# A nanobody against the RelE toxin

The nanobody covered a largely helical surface of RelE, an addiction module toxin from an unclassified Chloroflexota bacterium. This surface combined a cluster of basic side chains, a hydrophobic patch and several glutamates. All structures and binding outcomes described here were computed rather than measured.

Target sequence: MSYNIKISRKAEKEIAHLPSKIRRQVVEKILSLENNPYSQDIKQLKGEKDAYRVDSGEYRILFYLDNQVKEVTIFRVKHRRDVYRNL

Starting nanobody sequence: QVQLQESGGGLVQPGGSLRLSCAASGSISSIDDVGWYRQAPGKQREPVAISVKSRIIIYAEPVKGRFTISRDNAQNKVYLQMNSLKPEDTAVYYCWLEDGRTEEESWGQGTQVTVSS

In silico complex, binder last:
Amino acid sequence: MSYNIKISRKAEKEIAHLPSKIRRQVVEKILSLENNPYSQDIKQLKGEKDAYRVDSGEYRILFYLDNQVKEVTIFRVKHRRDVYRNL
Amino acid sequence: QVQLQESGGGLVQPGGSLRLSCAASGSISSIDDVGWYRQAPGKQREPVAISVKSRIIIYAEPVKGRFTISRDNAQNKVYLQMNSLKPEDTAVYYCWLEDGRTEEESWGQGTQVTVSS
């Protein structure tokens, strides 16, 4: 394992309320970031240097990436149709 | 086909503790996703503590620091340790799991927890 995963309180609530199959898929994608986030299809968020996204199906996982301490902080999990979310 | 049986509910005073137990039986190969939900009168059933992929544990905000989910894979049991109980914790508590192979959910019948003076 190369990166530590932390999940914000807001993201935890969002994950807990997903349908169970979707929740498992989202958690699998989150855990895939442990070995090397850059080996995944991540995309940098517009106007943000340290924030990224990766998709699991119709859901978007938003995270901060800190390479100095090897840490990924999941801060949101939202359906892709929530286009008015401030990132 | 997994059957879940909860136990350990009851009446307890505020500040008290209870330990809920859930015994899983039937055709079980591996249980990665397990949890506890609760439903208070007049409210929707809500997650309390969920263990996903045996890697990530999520607690509802009102119970963080007071409740602990754990499991005994050798005996196919899941536990909820409930400390510092409050009247707002009064609810029927349900054990839940999802079979990783079939993706079918299983629910227990529920156990009543009542926190009252």
């Amino acid at each position: 394992m190369s990166y530590n995963i932390k999940i914000s309180r807001k993201a935890e609530k969002e994950i807990a309320h997903l349908p169970s199959k979707i929740r498992r898929q989202v958690v699998e994608k989150i855990l895939s970031l442990e070995n090397n986030p850059y080996s995944q299809d991540i995309k940098q968020l517009k106007g943000e240097k340290d924030a990224y996204r990766v998709d699991s199906g119709e859901y978007r996982i938003l995270f901060y990436l800190d390479n100095q301490v090897k840490e990924v902080t999941i801060f949101r999990v939202k359906h892709r149709r929530d286009v008015y979310r401030n990132l | 086909q997994v059957q879940l049986q909860e136990s350990g509910g009851g009446l307890v005073q505020p500040g008290g503790s209870l330990r809920l137990s859930c015994a899983a039986s039937g055709s079980i190969s591996s249980i990665d996703d397990v949890g506890w939900y609760r439903q208070a009168p007049g409210k929707q059933r809500e997650p309390v503590a969920i263990s996903v992929k045996s890697r990530i544990i999520i607690y509802a905000e009102p119970v963080k620091g007071r409740f602990t989910i754990s499991r005994d894979n050798a005996q196919n049991k899941v536990y909820l340790q409930m400390n510092s109980l409050k009247p707002e914790d009064t609810a029927v508590y349900y054990c839940w799991l999802e079979d990783g192979r079939t993706e079918e959910e299983s629910w227990g019948q529920g156990t009543q927890v009542t926190v009252s003076s």

Residues are numbered sequentially along each chain, not by an antibody scheme. In the starting model, the binder's CDR2 lay over the target's Ile7, Val27 and Leu31, CDR1 and CDR3 faced the stretch from Ser20 to Arg24, and framework residues reached Arg9, Glu12, Ala16, His17 and Arg23. Each mutation was made in the template, meaning the best design up to that point.

## Trial 1: Arg55Val

Arg55Val was predicted to weaken binding to the target greatly. The binder's Arg55, in CDR2, had rested against the target's Leu31 and formed a salt bridge with Glu34. Valine is short and uncharged, so loss of the salt bridge was a likely cause, although the variant could not be placed reliably on the target. The starting design remained the template.

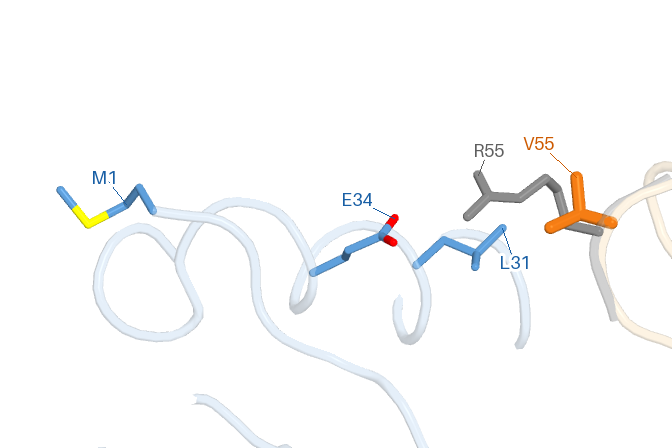
Arg55Val near the target's Met1, Leu31 and Glu34, with the old side chain in gray, the new one in orange and target residues in blue. In every panel, a dashed line is a polar contact in that particular model; the text counts only contacts that most of the models share.

## Trial 2: Val52Thr

In silico, the Val52Thr variant's affinity declined steeply relative to the template. Val52 in CDR2 had touched the target's Arg23 and Val27, and the variant had no dependable binding mode. Threonine has nearly the shape of valine but replaces a methyl with a hydroxyl, which suggested that this spot needed a nonpolar group. The mutation was dropped.

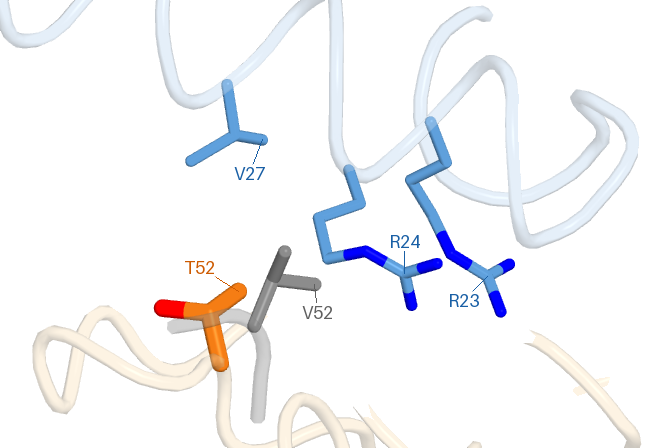
Val52Thr overlaid on the template's pose, beside the target's Arg23, Arg24 and Val27.

## Trial 3: Ile58Arg

Ile58Arg, when placed in the template, shifted predicted binding very unfavorably. The CDR2 isoleucine had lain against the target's Glu12 and Ile15. Arginine might in principle have paired with Glu12, but no convincing complex emerged. The long, charged side chain probably fitted poorly where a compact hydrophobic one had been, and Ile58 was retained.

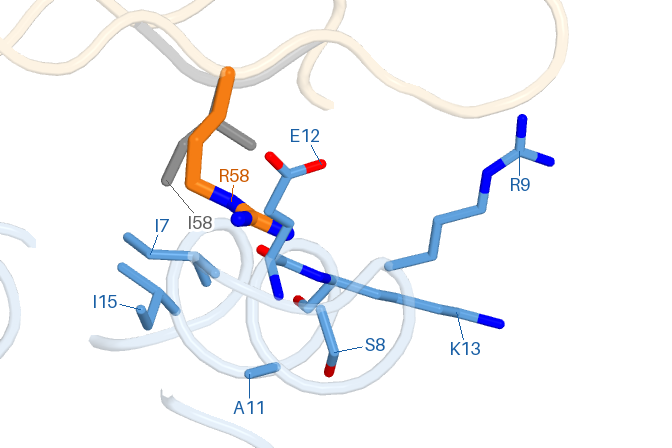
Ile58Arg overlaid on the template's pose, with target residues including Arg9, Glu12 and Ile15.

## Trial 4: Ile56Arg

Introduced into the binder, Ile56Arg gave a computed affinity that was severely compromised. Ile56 in CDR2 had nestled among the target's Ile7, Val27 and Leu31. The variant's position was unresolved, but burying a charge in such a hydrophobic patch would be costly. The template was unchanged.

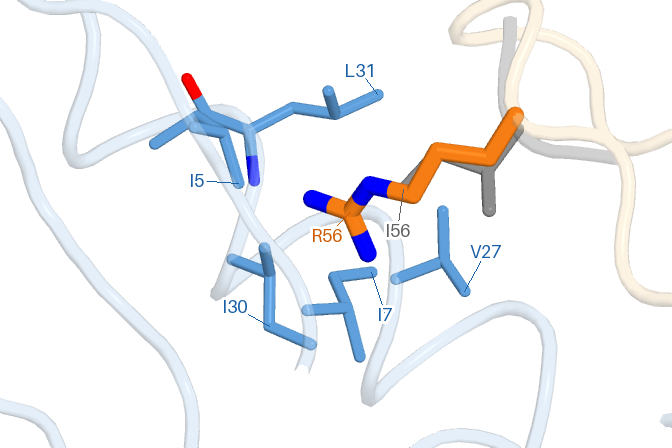
Ile56Arg overlaid on the template's pose, among target residues including Ile7, Val27 and Leu31.

## Trial 5: Asp33Glu

Per the model, Asp33Glu impaired recognition of the target. Asp33 in CDR1 had formed a salt bridge with the target's Arg24. The longer glutamate paired with Arg23 instead and hydrogen-bonded to the backbone of Arg24. Meanwhile the binder's Lys53 lost its packing with Arg24 and Val27, and its Glu98 no longer lay against Arg24. The extra methylene apparently disturbed the neighboring fit despite preserving the charge, and Asp33 stayed.

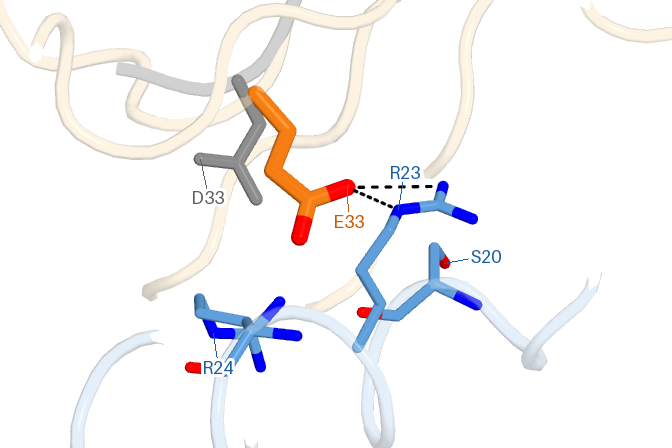
Asp33Glu with the target's Ser20, Arg23 and Arg24.

## Trial 6: Arg55Glu

In comparison to the template, the binder carrying Arg55Glu showed a large loss of predicted affinity. No reliable arrangement replaced the arginine's contacts with the target's Leu31 and Glu34. Like valine, glutamate could not supply the positive partner for Glu34, and it would be expected to repel that residue as well. The mutation was discarded.

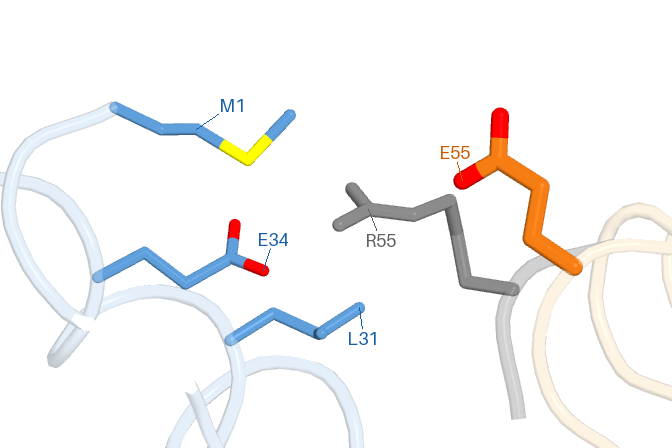
Arg55Glu overlaid on the template's pose, near the target's Met1, Leu31 and Glu34.

## Trial 7: Ile56Met

Ile56Met sharply weakened modelled binding. Methionine is hydrophobic, yet the variant did not dock convincingly where isoleucine had met the target's Ile7, Val27 and Leu31. Avoiding a charge was therefore not enough, and the patch seemed to prefer a compact, branched side chain to a flexible, linear one. Ile56 was kept.

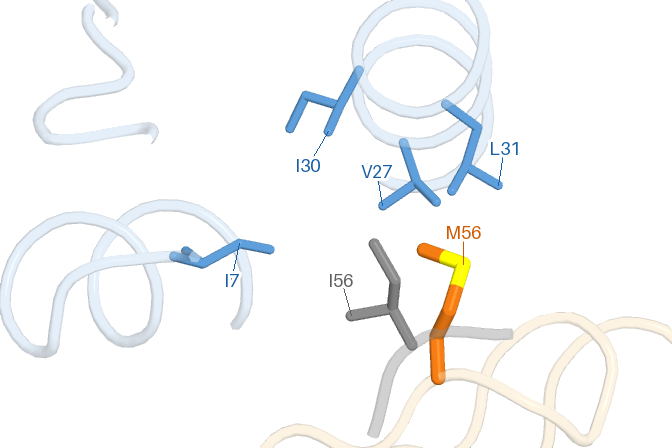
Ile56Met overlaid on the template's pose, with the target's Ile7, Val27, Ile30 and Leu31.

## Trial 8: Lys53Gly

In silico, the Lys53Gly variant's affinity fell far below the template's. Lys53 in CDR2 had run along the target's Arg24, Val27 and Glu28, forming a salt bridge with the last. The variant's placement was uncertain, but glycine could provide neither the packing nor the charge and may also have loosened the loop. It was not carried forward.

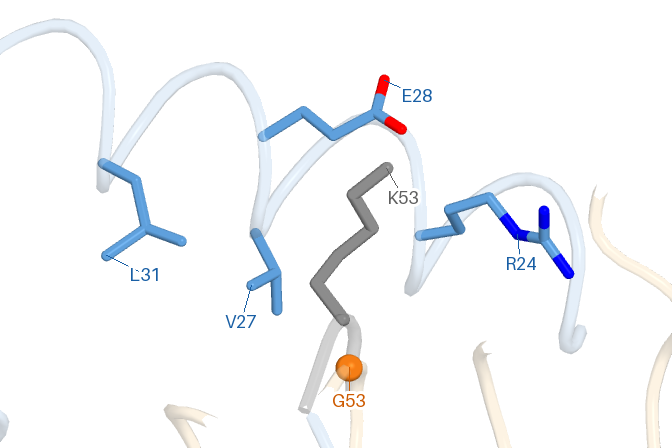
Lys53Gly beside the target's Arg24, Val27, Glu28 and Leu31.

## Trial 9: Ile56Gln

Placed in the template, Ile56Gln moved predicted binding strongly in the unfavorable direction, leaving no well-defined complex. Glutamine is neutral, but its polar amide would find few hydrogen-bond partners among the target's Ile7, Val27 and Leu31. It also lacks the branching near the backbone that isoleucine has. The template stood.

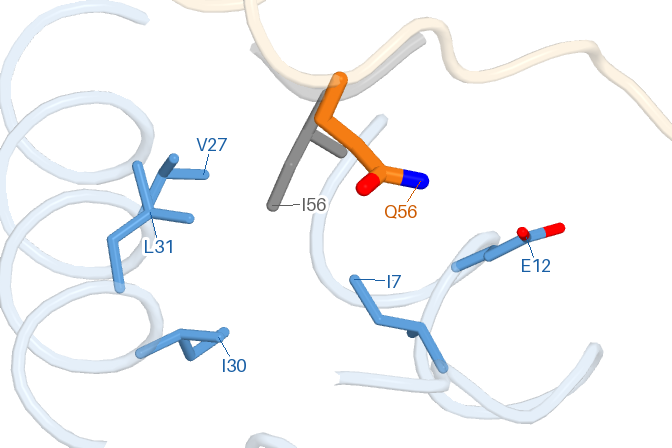
Ile56Gln overlaid on the template's pose, with target residues including Ile7, Val27 and Leu31.

## Trial 10: Glu105Ile

Introduced into CDR3, Glu105Ile badly compromised the expected affinity. The glutamate had hydrogen-bonded to the target's Ser20, which an isoleucine side chain cannot do, and the variant had no trustworthy pose. That bond alone hardly explained so large a change, so losing negative charge near the target's basic cluster may have contributed. Glu105 was retained.

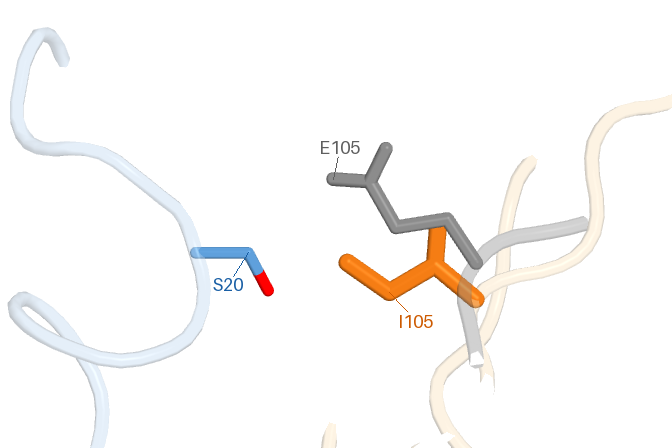
Glu105Ile next to the target's Ser20.

## Trial 11: Asp33Trp

Per the model, Asp33Trp greatly impaired recognition of the target, and the variant could not be positioned with certainty. Tryptophan removed the carboxylate that had paired with the target's Arg24. Its bulky ring was probably also hard to accommodate where even glutamate had been unfavorable. The mutation was set aside.

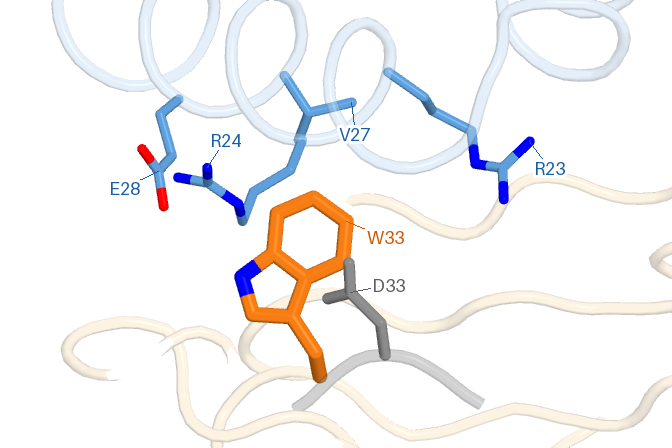
Asp33Trp with the target's Arg23, Arg24, Val27 and Glu28.

## Trial 12: Ile58Leu

Compared with the template, the binder carrying Ile58Leu showed a steep loss of computed affinity. No dependable pose showed what became of the contacts with the target's Glu12 and Ile15. Leucine matches isoleucine in size and hydrophobicity, so this result, together with Ile58Arg, pointed to a need for isoleucine's shape, either at the interface or within the binder's own strand. Ile58 stayed.

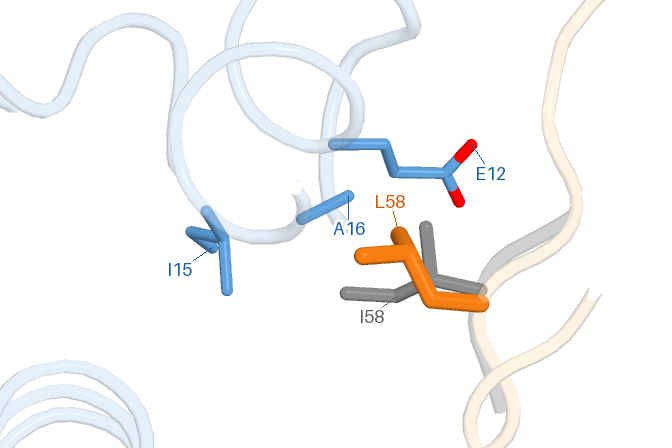
Ile58Leu overlaid on the template's pose, near the target's Glu12, Ile15 and Ala16.

## Trial 13: Ile56Gly

Ile56Gly was predicted to weaken binding drastically, and the model settled on no clear complex. Removing the side chain would leave the target's Ile7, Val27 and Leu31 without their hydrophobic partner. With charged, polar and flexible nonpolar replacements also faring badly, isoleucine appeared to be a closely fitted anchor, and it was kept.

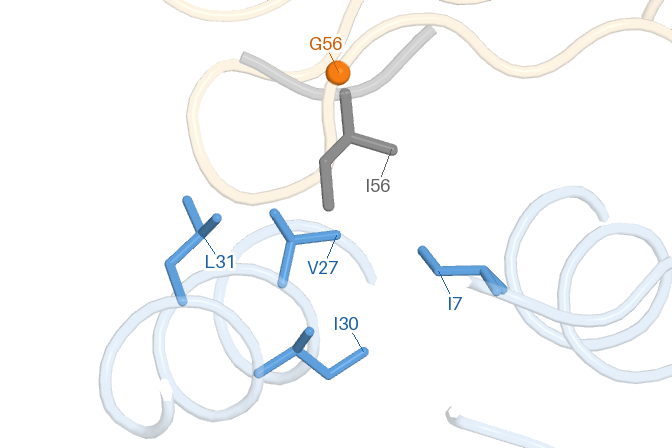
Ile56Gly overlaid on the template's pose, with the target's Ile7, Val27, Ile30 and Leu31.

## Trial 14: Asp33Tyr

In silico, the Asp33Tyr variant's affinity dropped far below that of the template, with no reliable binding mode. Tyrosine can form hydrogen bonds, but it could not reproduce the salt bridge to the target's Arg24. The substitutions at this position together suggested a need for a side chain both short and acidic. The starting design remained the template.

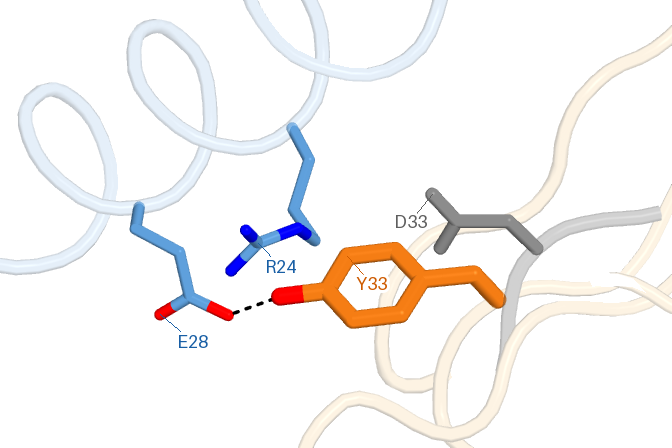
Asp33Tyr near the target's Arg24 and Glu28.

## Trial 15: Gly100Pro

Gly100Pro, when placed in the template, shifted predicted binding favorably. Neither the glycine nor the proline at this CDR3 position touched the target consistently, so direct contacts did not explain the gain. Proline restricts the backbone and may have held the loop in a shape suited to binding. This variant became the template.

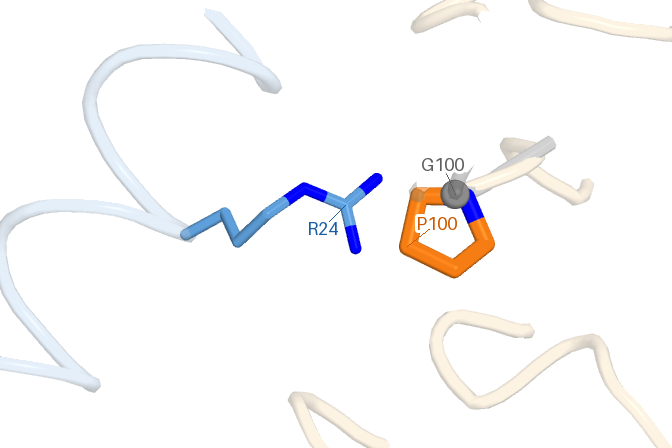
Gly100Pro with the target's Arg24.

## Trial 16: Ile50Leu

Introduced into the binder, Ile50Leu gave an improved computed affinity. Ile50 in CDR2 had lain against the target's Arg23, and leucine preserved that contact while also reaching Ala16. Branching farther from the backbone apparently let it fill the space between the two. The mutation joined Gly100Pro in the template.

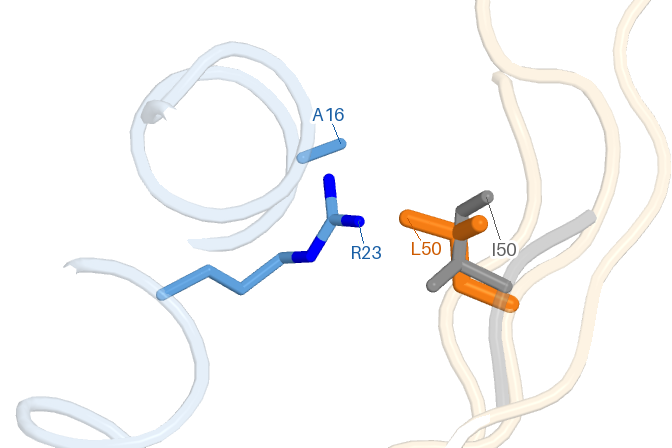
Ile50Leu with the target's Ala16 and Arg23.

## Trial 17: Leu50Val

Per the model, Leu50Val impaired recognition of the target. The shorter valine still touched the target's Arg23 but no longer reached Ala16. The binder's Ile58 picked up a contact with Ala16, which evidently did not compensate. Both isoleucine and valine had thus missed Ala16 from position 50, supporting the idea that leucine's reach mattered. Leu50 was retained.

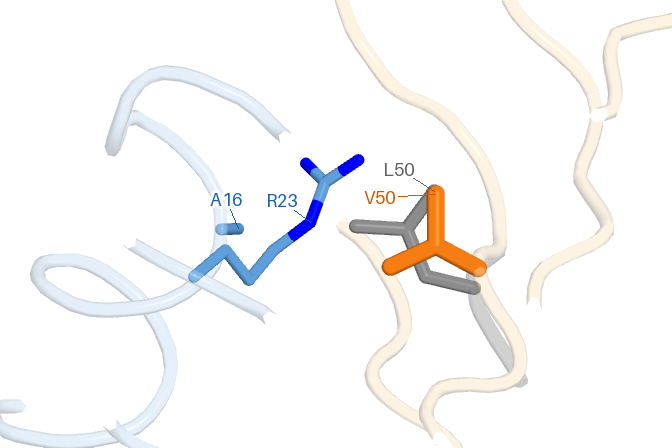
Leu50Val with the target's Ala16 and Arg23.

## Trial 18: Arg55Val

In comparison to the template, which now contained Pro100 and Leu50, the binder carrying Arg55Val showed a large loss of predicted affinity. This time the contacts could be read: valine still touched the target's Leu31, but the salt bridge to Glu34 was gone. The binder's Lys64 also came close to the like-charged Arg9 of the target. Hydrophobic contact alone seemed insufficient at position 55, and the arginine stayed.

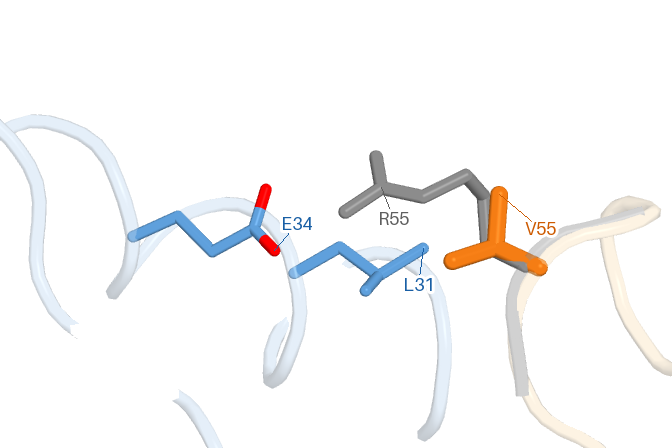
Arg55Val with the target's Leu31 and Glu34.

## Trial 19: Glu98Tyr

Glu98Tyr was predicted to strengthen binding to the target. In the template, Glu98 in CDR3 had only hydrogen-bonded to the target's Ser20, whereas tyrosine lay against Ser20, Lys21 and Arg24. The binder's Trp96 moved its contact from Ser20 to Arg23, and its Lys53 regained packing and a salt bridge with the target's Glu28. An aromatic ring can rest along the long side chains of lysine and arginine, which plausibly outweighed the lost hydrogen bond. The mutation was adopted.

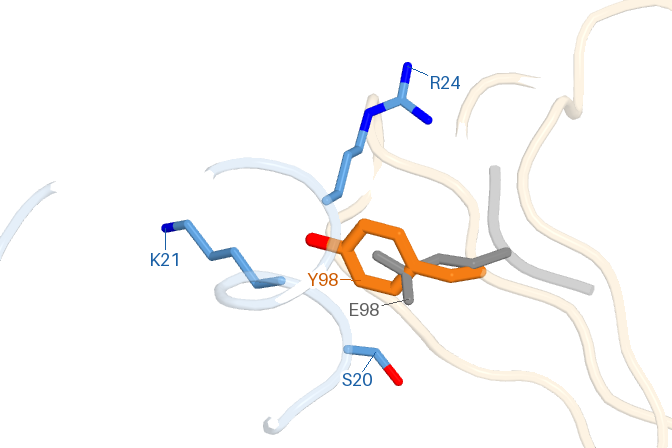
Glu98Tyr with the target's Ser20, Lys21 and Arg24.

## The best design

The best design combined Ile50Leu, Glu98Tyr and Gly100Pro. It was predicted to bind far better than the starting nanobody, with a confidently modelled interface.

Final nanobody sequence: QVQLQESGGGLVQPGGSLRLSCAASGSISSIDDVGWYRQAPGKQREPVALSVKSRIIIYAEPVKGRFTISRDNAQNKVYLQMNSLKPEDTAVYYCWLYDPRTEEESWGQGTQVTVSS

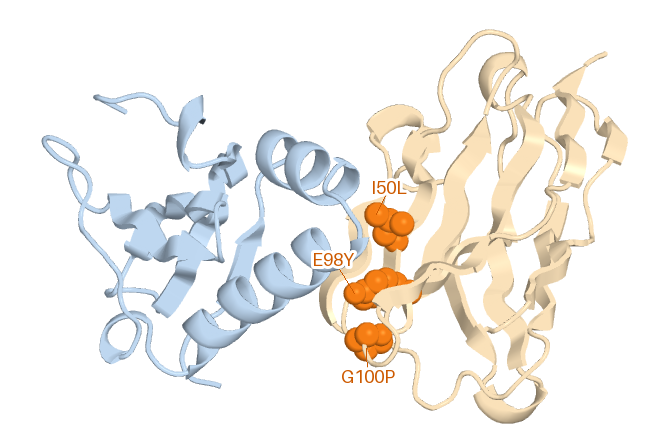
The whole final complex, with the target in pale blue, the binder in pale orange and side chains that differ from the start as orange spheres.

## What the predictions favored

The predictions favored a closely fitted hydrophobic core in the binder's CDR2: Ile56 against the target's Ile7, Val27 and Leu31, Ile58 against Glu12 and Ile15, Val52 against Arg23 and Val27, and Leu50 spanning Ala16 and Arg23. Around it they favored complementary charges, with the binder's Arg55 and Lys53 facing the target's Glu34 and Glu28, and the short Asp33 facing Arg24. In CDR3 they favored an aromatic ring at position 98, a hydrogen-bonding glutamate at 105 and proline at 100, which touched the target's Arg24 in the final model. The binder's Asp32, Glu61, Lys64 and Glu103 also formed salt bridges there but were never varied.

The changes to avoid were polar or charged groups in the hydrophobic core, even conservative swaps at positions 56 and 58, a shorter side chain at 50, larger ones at 33, and loss of the charged side chains at 53, 55 and 105.